Interviewer: What surface does the binder cover on this target, the dog protein V-set and transmembrane domain containing 1?

The target: MLTEFLSLLCLGLSLGFEDEKKNEMLPKPTLSALPSNMVEHRGNVSLRCQSHFQNVTFMLGKLQDSGYRQEQRSTGHEAEFLLTHLEPKDAGMYFCAYKTMVSQEWSESEHLWLQVKDNDDGRGAPAAKK

The starting minibinder: SPEPDFSLLFTLEQLKFFANALQVGMYFVKRRLKRSKDPEERRRLREIYRKHRFYWTALNRAIERVENQ

Backbone model:
Amino acid sequence: MLTEFLSLLCLGLSLGFEDEKKNEMLPKPTLSALPSNMVEHRGNVSLRCQSHFQNVTFMLGKLQDSGYRQEQRSTGHEAEFLLTHLEPKDAGMYFCAYKTMVSQEWSESEHLWLQVKDNDDGRGAPAAKK
Amino acid sequence: SPEPDFSLLFTLEQLKFFANALQVGMYFVKRRLKRSKDPEERRRLREIYRKHRFYWTALNRAIERVENQ
């Protein structure tokens, strides 16, 4: 039983190493914004990253901001990254990625454009002083 | 034929590692199956997939048992 288990594990993974020599990538994760990719001024959004595999490490990154990075380990197929009190400077292109426990490389999502409204109070404040 | 209880053999972190590794293995086998046109190779790959899924299922049930304690 244990010998069969280990042999089987090695067999399945060796097929993948052979495919990686042919530049075949693991499937990309999916990044989505909940409830919307348009966020009210100082509002909140949840960025959900979903992978084909369970028990992976997820990361959230922002294009052209290499210092922006959040990581989560997950037992399921997804991680949620809650962003709060968003300002227009937080808008931009986001992506997520996952890394399996047997792979050294991140698999990255398509980019998601996140927008943040500039002027939340202007609609509800008719007597605003200039 | 009885499903092994991997929670008696492995820690929670080890169970998660093996479950991930088997799921990745299943993905690779399925990807190879999509490309294969040789009936003998296809039969072999289906059997390998079935065995991977058997152990993967056992590992997930073991994870659930440990997490529900």
């Amino acid at each position: 039983m244990l010998t069969e288990f280990l042999s089987l594990l090695c067999l399945g993974l060796s097929l993948g190493f052979e495919d990686e020599k042919k530049n075949e990538m693991l499937p990309k994760p999916t990044l989505s914004a909940l409830p919307s990719n348009m966020v009210e001024h100082r509002g909140n959004v949840s960025l959900r990253c979903q992978s084909h595999f369970q028990n992976v490490t997820f990361m959230l990154g922002k294009l052209q901001d290499s210092g922006y990075r959040q990581e989560q380990r997950s037992t399921g197929h997804e991680a949620e990254f809650l962003l709060t009190h968003l300002e227009p400077k937080d808008a931009g292109m986001y992506f997520c990625a996952y890394k399996t426990m047997v792979s050294q490389e991140w698999s990255e999502s398509e980019h998601l454009w996140l927008q943040v409204k500039d002027n939340d109070d202007g609609r509800g404040a008719p007597a605003a002083k200039k | 034929s009885p499903e092994p209880d991997f929670s008696l053999l492995f820690t929670l972190e080890q169970l998660k590692f093996f479950a991930n590794a088997l799921q990745v293995g299943m993905y690779f086998v399925k990807r190879r199956l999509k490309r294969s046109k040789d009936p003998e190779e296809r039969r072999r790959l289906r059997e390998i997939y079935r065995k991977h899924r058997f152990y993967w299922t056992a590992l997930n049930r073991a994870i659930e048992r440990v997490e529900n304690q």

Designer: It covers a largely hydrophobic helical stretch at the target's N-terminus, the acidic residues that follow, and loops around target Phe53 and Met101. Structures and outcomes alike come from computational prediction, with no binding measured.

Interviewer: The first variant changes binder isoleucine 48 to threonine, where the second helix meets target Leu11. What happens?

Designer: Predicted binding is about the same. Threonine still reaches Leu11, so a smaller, more polar residue seems adequate. The starting design remains the baseline.

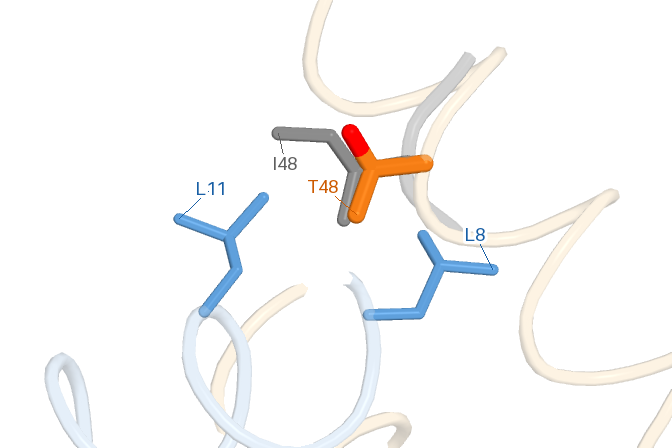
Isoleucine 48 to threonine beside target Leu8 and Leu11, with the old side chain gray, the new one orange and target residues blue. In every panel, a dashed line is a polar contact in that particular model; a bond that most other predictions lack is treated as absent in the text.

Interviewer: And arginine 35 to glutamine? That first-helix arginine forms salt bridges with target Asp19 and Glu24.

Designer: The modelled interaction hardly changes, and arginine stays. Glutamine makes no lasting contact, suggesting these bridges add little.

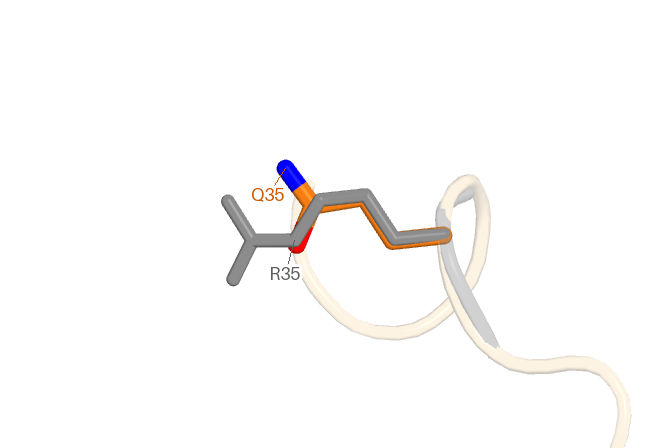
Arginine 35 to glutamine, with the old binder laid onto the new pose and no target residue close enough to draw.

Interviewer: Also on the first helix, leucine 22 rests against target Phe5 and Leu9. What about leucine 22 to phenylalanine?

Designer: It is predicted to strengthen binding, and becomes the baseline. The partners are the same, but the larger ring probably fills the hydrophobic space between them better.

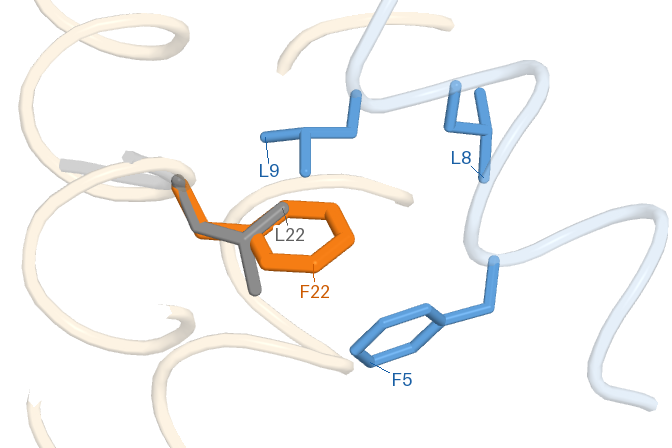
Leucine 22 to phenylalanine near target Phe5, Leu8 and Leu9.

Interviewer: Next come tyrosine 55 to phenylalanine and leucine 59 to asparagine, on the second helix. The tyrosine hydrogen-bonds to target Glu4 and lies against Phe5 and Leu8; the leucine touches Phe5.

Designer: Predicted binding is weaker, so neither is kept. Phenylalanine retains the packing and reaches target Met1 but lacks the hydrogen bond, while asparagine only grazes Phe5. Either loss could be responsible.

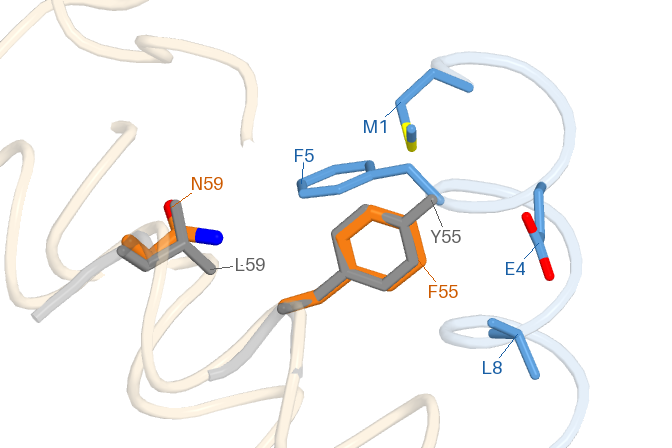
Tyrosine 55 to phenylalanine and leucine 59 to asparagine, with target Met1, Glu4, Phe5 and Leu8.

Interviewer: Arginine 31 pairs with target Asp19 and Glu24 and hydrogen-bonds to the Met25 backbone. How does arginine 31 to lysine fare?

Designer: Predicted binding holds level, and the baseline stands. Lysine only brushes Met25, so that polar network appears dispensable.

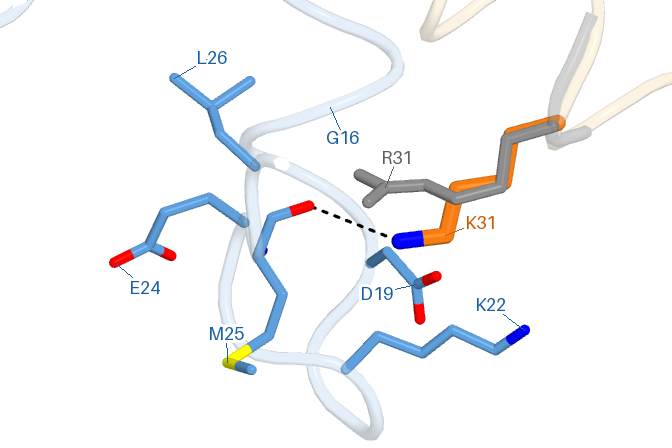
Arginine 31 to lysine, with target residues including Asp19, Glu24 and Met25.

Interviewer: And arginine 32 to lysine, at the neighbor bridging target Glu18 and Asp19?

Designer: The modelled interaction is essentially unchanged, so arginine remains. Lysine keeps the positive charge and the Glu18 bridge, which may be enough.

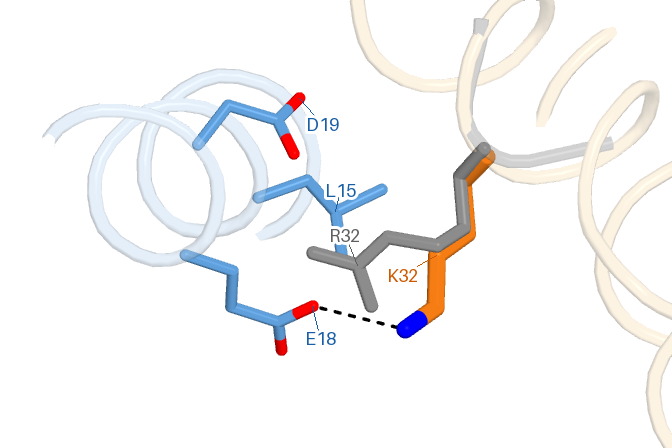
Arginine 32 to lysine beside target Leu15, Glu18 and Asp19.

Interviewer: What about leucine 59 to serine alone, at that contact with target Phe5?

Designer: Predicted binding is much weaker, and leucine stays. Serine loses touch with Phe5, as does binder Phe10. A small polar residue probably leaves the target's ring poorly covered.

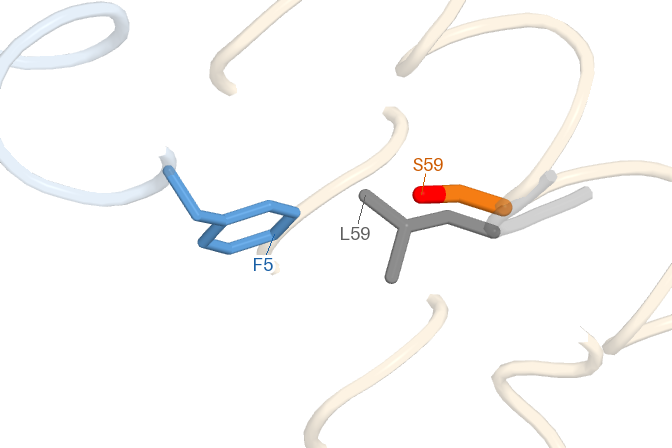
Leucine 59 to serine beside target Phe5.

Interviewer: Now phenylalanine 10 to isoleucine, in the binder's opening loop, with phenylalanine 22 to leucine. Both rings touch target Phe5, and the second also meets Leu9.

Designer: The pair is predicted to diminish binding and is dropped. Isoleucine makes no stable contact, while leucine keeps both partners. Undoing the earlier gain at position 22 may explain it, leaving the cost at position 10 uncertain.

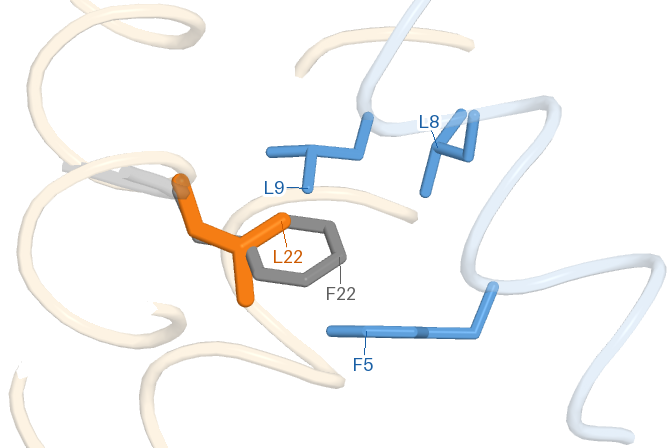
Phenylalanine 22 to leucine with target Phe5, Leu8 and Leu9.

Interviewer: Asparagine 20, on the first helix, lies against target Met101 and hydrogen-bonds to the backbones of Gln54 and Met101. What does asparagine 20 to serine do?

Designer: The modelled interaction gets stronger, making this the new baseline. Serine keeps both Met101 contacts but loses the Gln54 bond, and binder Lys16 now meets Met101. A shorter side chain may fit better, though the contacts don't clearly explain the gain.

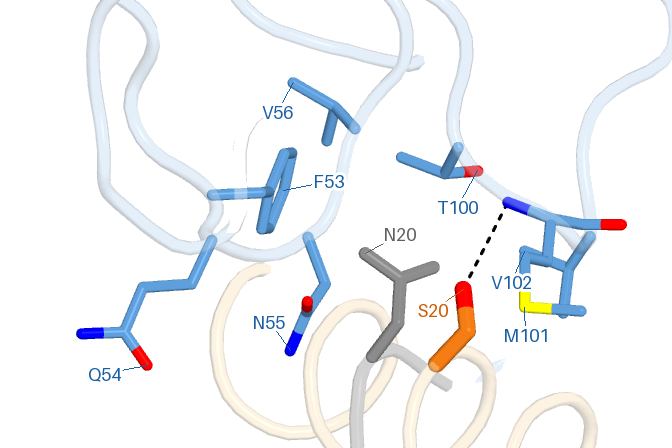
Asparagine 20 to serine among target residues including Gln54, Thr100 and Met101.

Interviewer: How about glutamine 23 to phenylalanine with histidine 52 to methionine? The glutamine touches target Phe53; the histidine touches Leu8 and hydrogen-bonds to its backbone.

Designer: Together they are predicted to weaken binding, so both are discarded. Phenylalanine meets the target's His52 and Phe53, and methionine meets Leu8 and Leu11. The lost backbone bond could matter, but so could the ring's bulk.

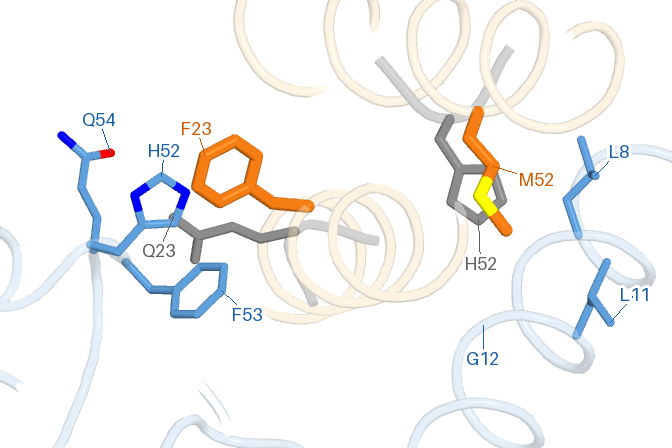
Histidine 52 to methionine and glutamine 23 to phenylalanine, with target residues including Leu8, Leu11, His52 and Phe53.

Interviewer: Next are phenylalanine 28 to leucine and proline 39 to glutamate. The first-helix ring contacts target Gly16, Met25 and Leu26; the second-helix proline has no regular partner.

Designer: Predicted binding is stronger, and both enter the baseline. Leucine settles against target Leu15, while glutamate stays off the interface. Better fit at position 28 is plausible, but an indirect effect from position 39 can't be excluded.

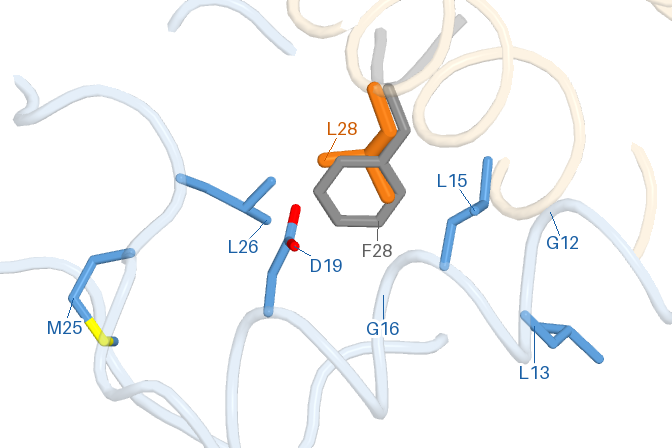
Phenylalanine 28 to leucine, with target residues including Leu15, Gly16, Met25 and Leu26.

Interviewer: And phenylalanine 17 to tryptophan with asparagine 60 to leucine? The first-helix phenylalanine covers target Met101 and Val102; the asparagine has no consistent contact.

Designer: Predicted binding barely moves, and neither is adopted. Tryptophan adds target Leu13 and leucine skims Gln54, apparently without net benefit.

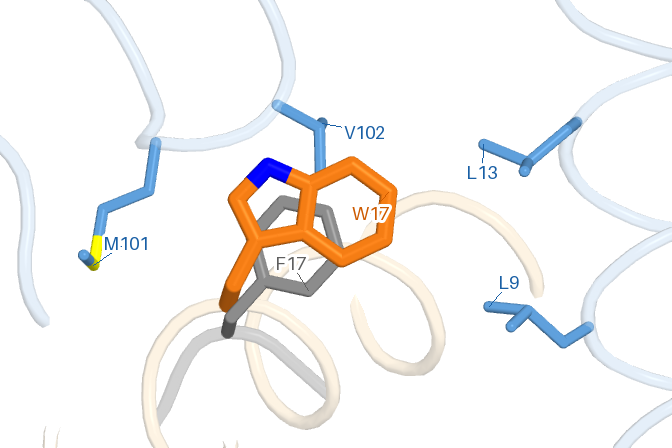
Phenylalanine 17 to tryptophan near target Leu9, Leu13, Met101 and Val102.

Interviewer: Then tyrosine 27 to serine with histidine 52 to glutamine. The first-helix tyrosine spans target Leu26, Pro27 and Phe53, and the histidine has its packing and backbone bond at Leu8.

Designer: The modelled interaction gets far weaker, so the baseline stays. Serine reaches only Phe53, and glutamine touches Leu8 without the hydrogen bond. Losing the broad aromatic contact is a likely cause, though the histidine's share is unresolved.

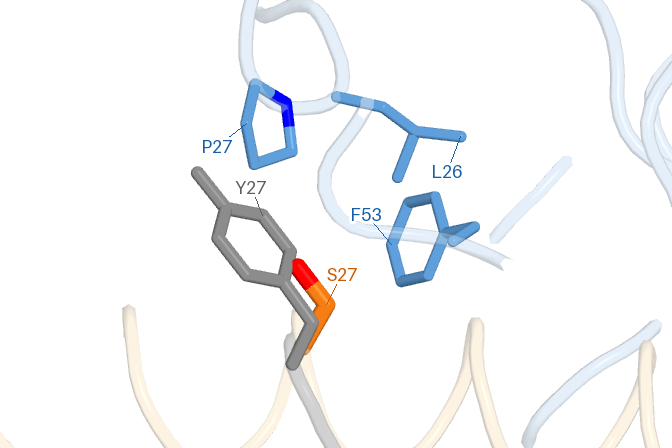
Tyrosine 27 to serine with target Leu26, Pro27 and Phe53.

Interviewer: What of phenylalanine 17 to leucine, back beside target Met101 and Val102?

Designer: It makes little difference to predicted binding and isn't kept. Leucine touches only Met101, suggesting the ring is optional.

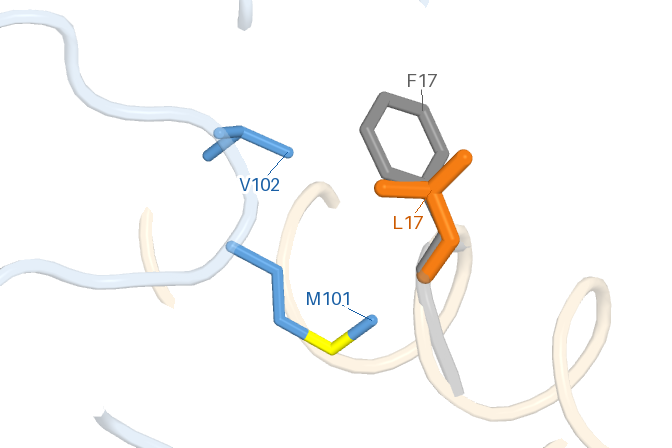
Phenylalanine 17 to leucine beside target Met101 and Val102.

Interviewer: And leucine 28 to asparagine, against target Leu15?

Designer: That is predicted to diminish binding, so leucine remains. Asparagine still meets Leu15 and adds a hydrogen bond to the target's Gly12 backbone. That probably fails to repay the cost of placing a polar amide in greasy surroundings.

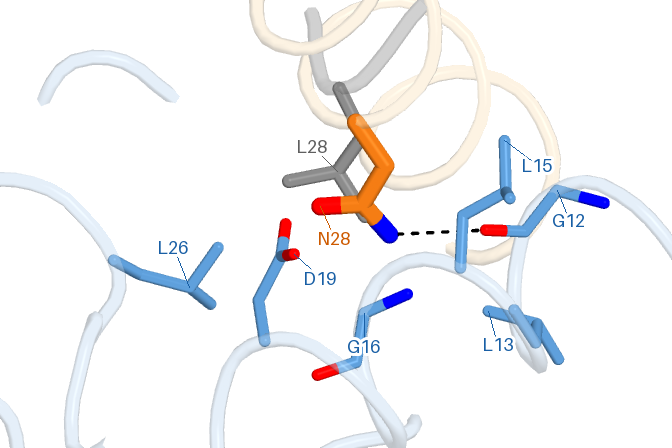
Leucine 28 to asparagine among target residues including Gly12, Leu13 and Leu15.

Interviewer: Tyrosine 55 now touches target Met1, Glu4, Phe5 and Leu8, hydrogen-bonding to Glu4. What follows from tyrosine 55 to glutamate?

Designer: Weaker binding is predicted, and tyrosine stays. Glutamate retains only Phe5 and Leu8. It removes the ring and puts a negative charge near Glu4, both plausibly unfavorable.

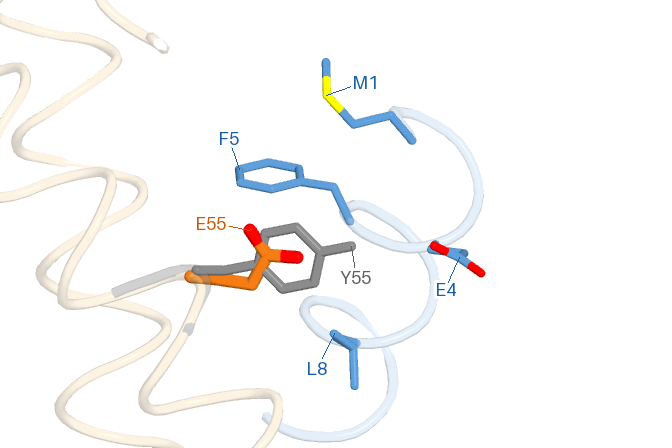
Tyrosine 55 to glutamate with target Met1, Glu4, Phe5 and Leu8.

Interviewer: How about glutamate 13 to aspartate, where the first helix just grazes target Met101?

Designer: The modelled interaction stays similar, as does that faint contact, so chain length seems unimportant here. Glutamate is retained.

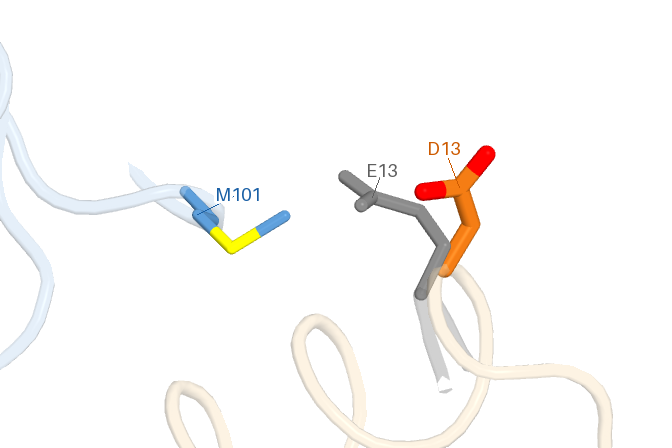
Glutamate 13 to aspartate near target Met101.

Interviewer: And phenylalanine 17 to arginine, at the ring lying on target Met101 and Val102?

Designer: Predicted binding is much the same, leaving the baseline in place. Arginine trades that packing for a hydrogen bond to the Met101 backbone. This position appears to accept quite different chemistries.

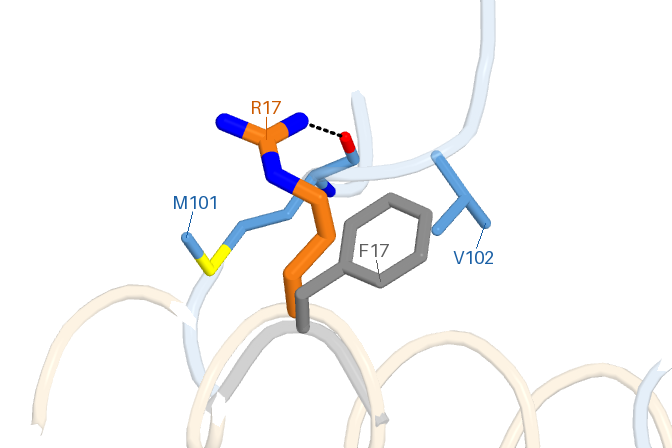
Phenylalanine 17 to arginine beside target Met101 and Val102.

Interviewer: Lysine 51, on the second helix, touches target Leu8 and forms a salt bridge with Glu4. What about lysine 51 to arginine?

Designer: No clear change in binding is predicted, and lysine stays. Arginine loses Leu8 but preserves the bridge, so either positive residue seems to serve.

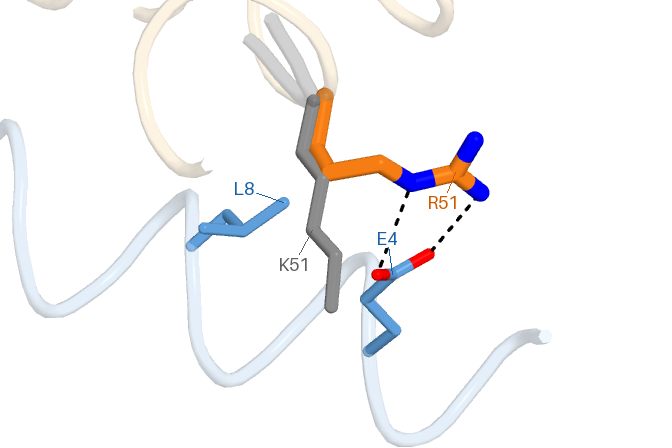
Lysine 51 to arginine with target Glu4 and Leu8.

Interviewer: Which design comes out best overall?

Designer: The one carrying leucine 22 to phenylalanine, asparagine 20 to serine, phenylalanine 28 to leucine and proline 39 to glutamate. Its predicted binding is far stronger than the starting design's, with a confidently modelled interface.

Its sequence: SPEPDFSLLFTLEQLKFFASAFQVGMYLVKRRLKRSKDEEERRRLREIYRKHRFYWTALNRAIERVENQ

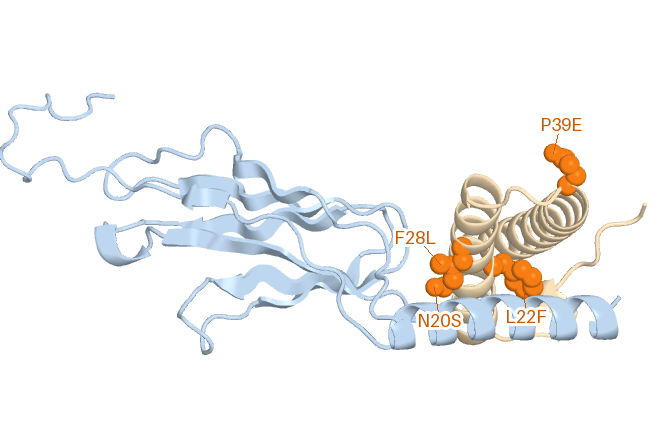
The whole final complex, with the target pale blue, the binder pale orange and side chains that differ from the start as orange spheres.

Interviewer: So what does this target want from a binder?

Designer: The predictions favor generous hydrophobic cover over target Phe5, Leu8 and Leu9, from binder Phe22, Tyr55 and Leu59, with the tyrosine also bonding to Glu4. They favor small, polar Ser20 beside target Met101, and nonpolar Leu28 against target Leu15. Binder Tyr27 across the target's loops and binder His52 at the Leu8 backbone look worth keeping, though they change only in paired edits.

Binder positions 13, 17, 31, 32, 35, 48 and 51 tolerate the substitutions tried, and individual salt bridges to target Asp19 and Glu24 seem expendable. What the predictions disfavor is trading hydrophobic packing for polar side chains at binder positions 28, 55 and 59, even when a new hydrogen bond appears.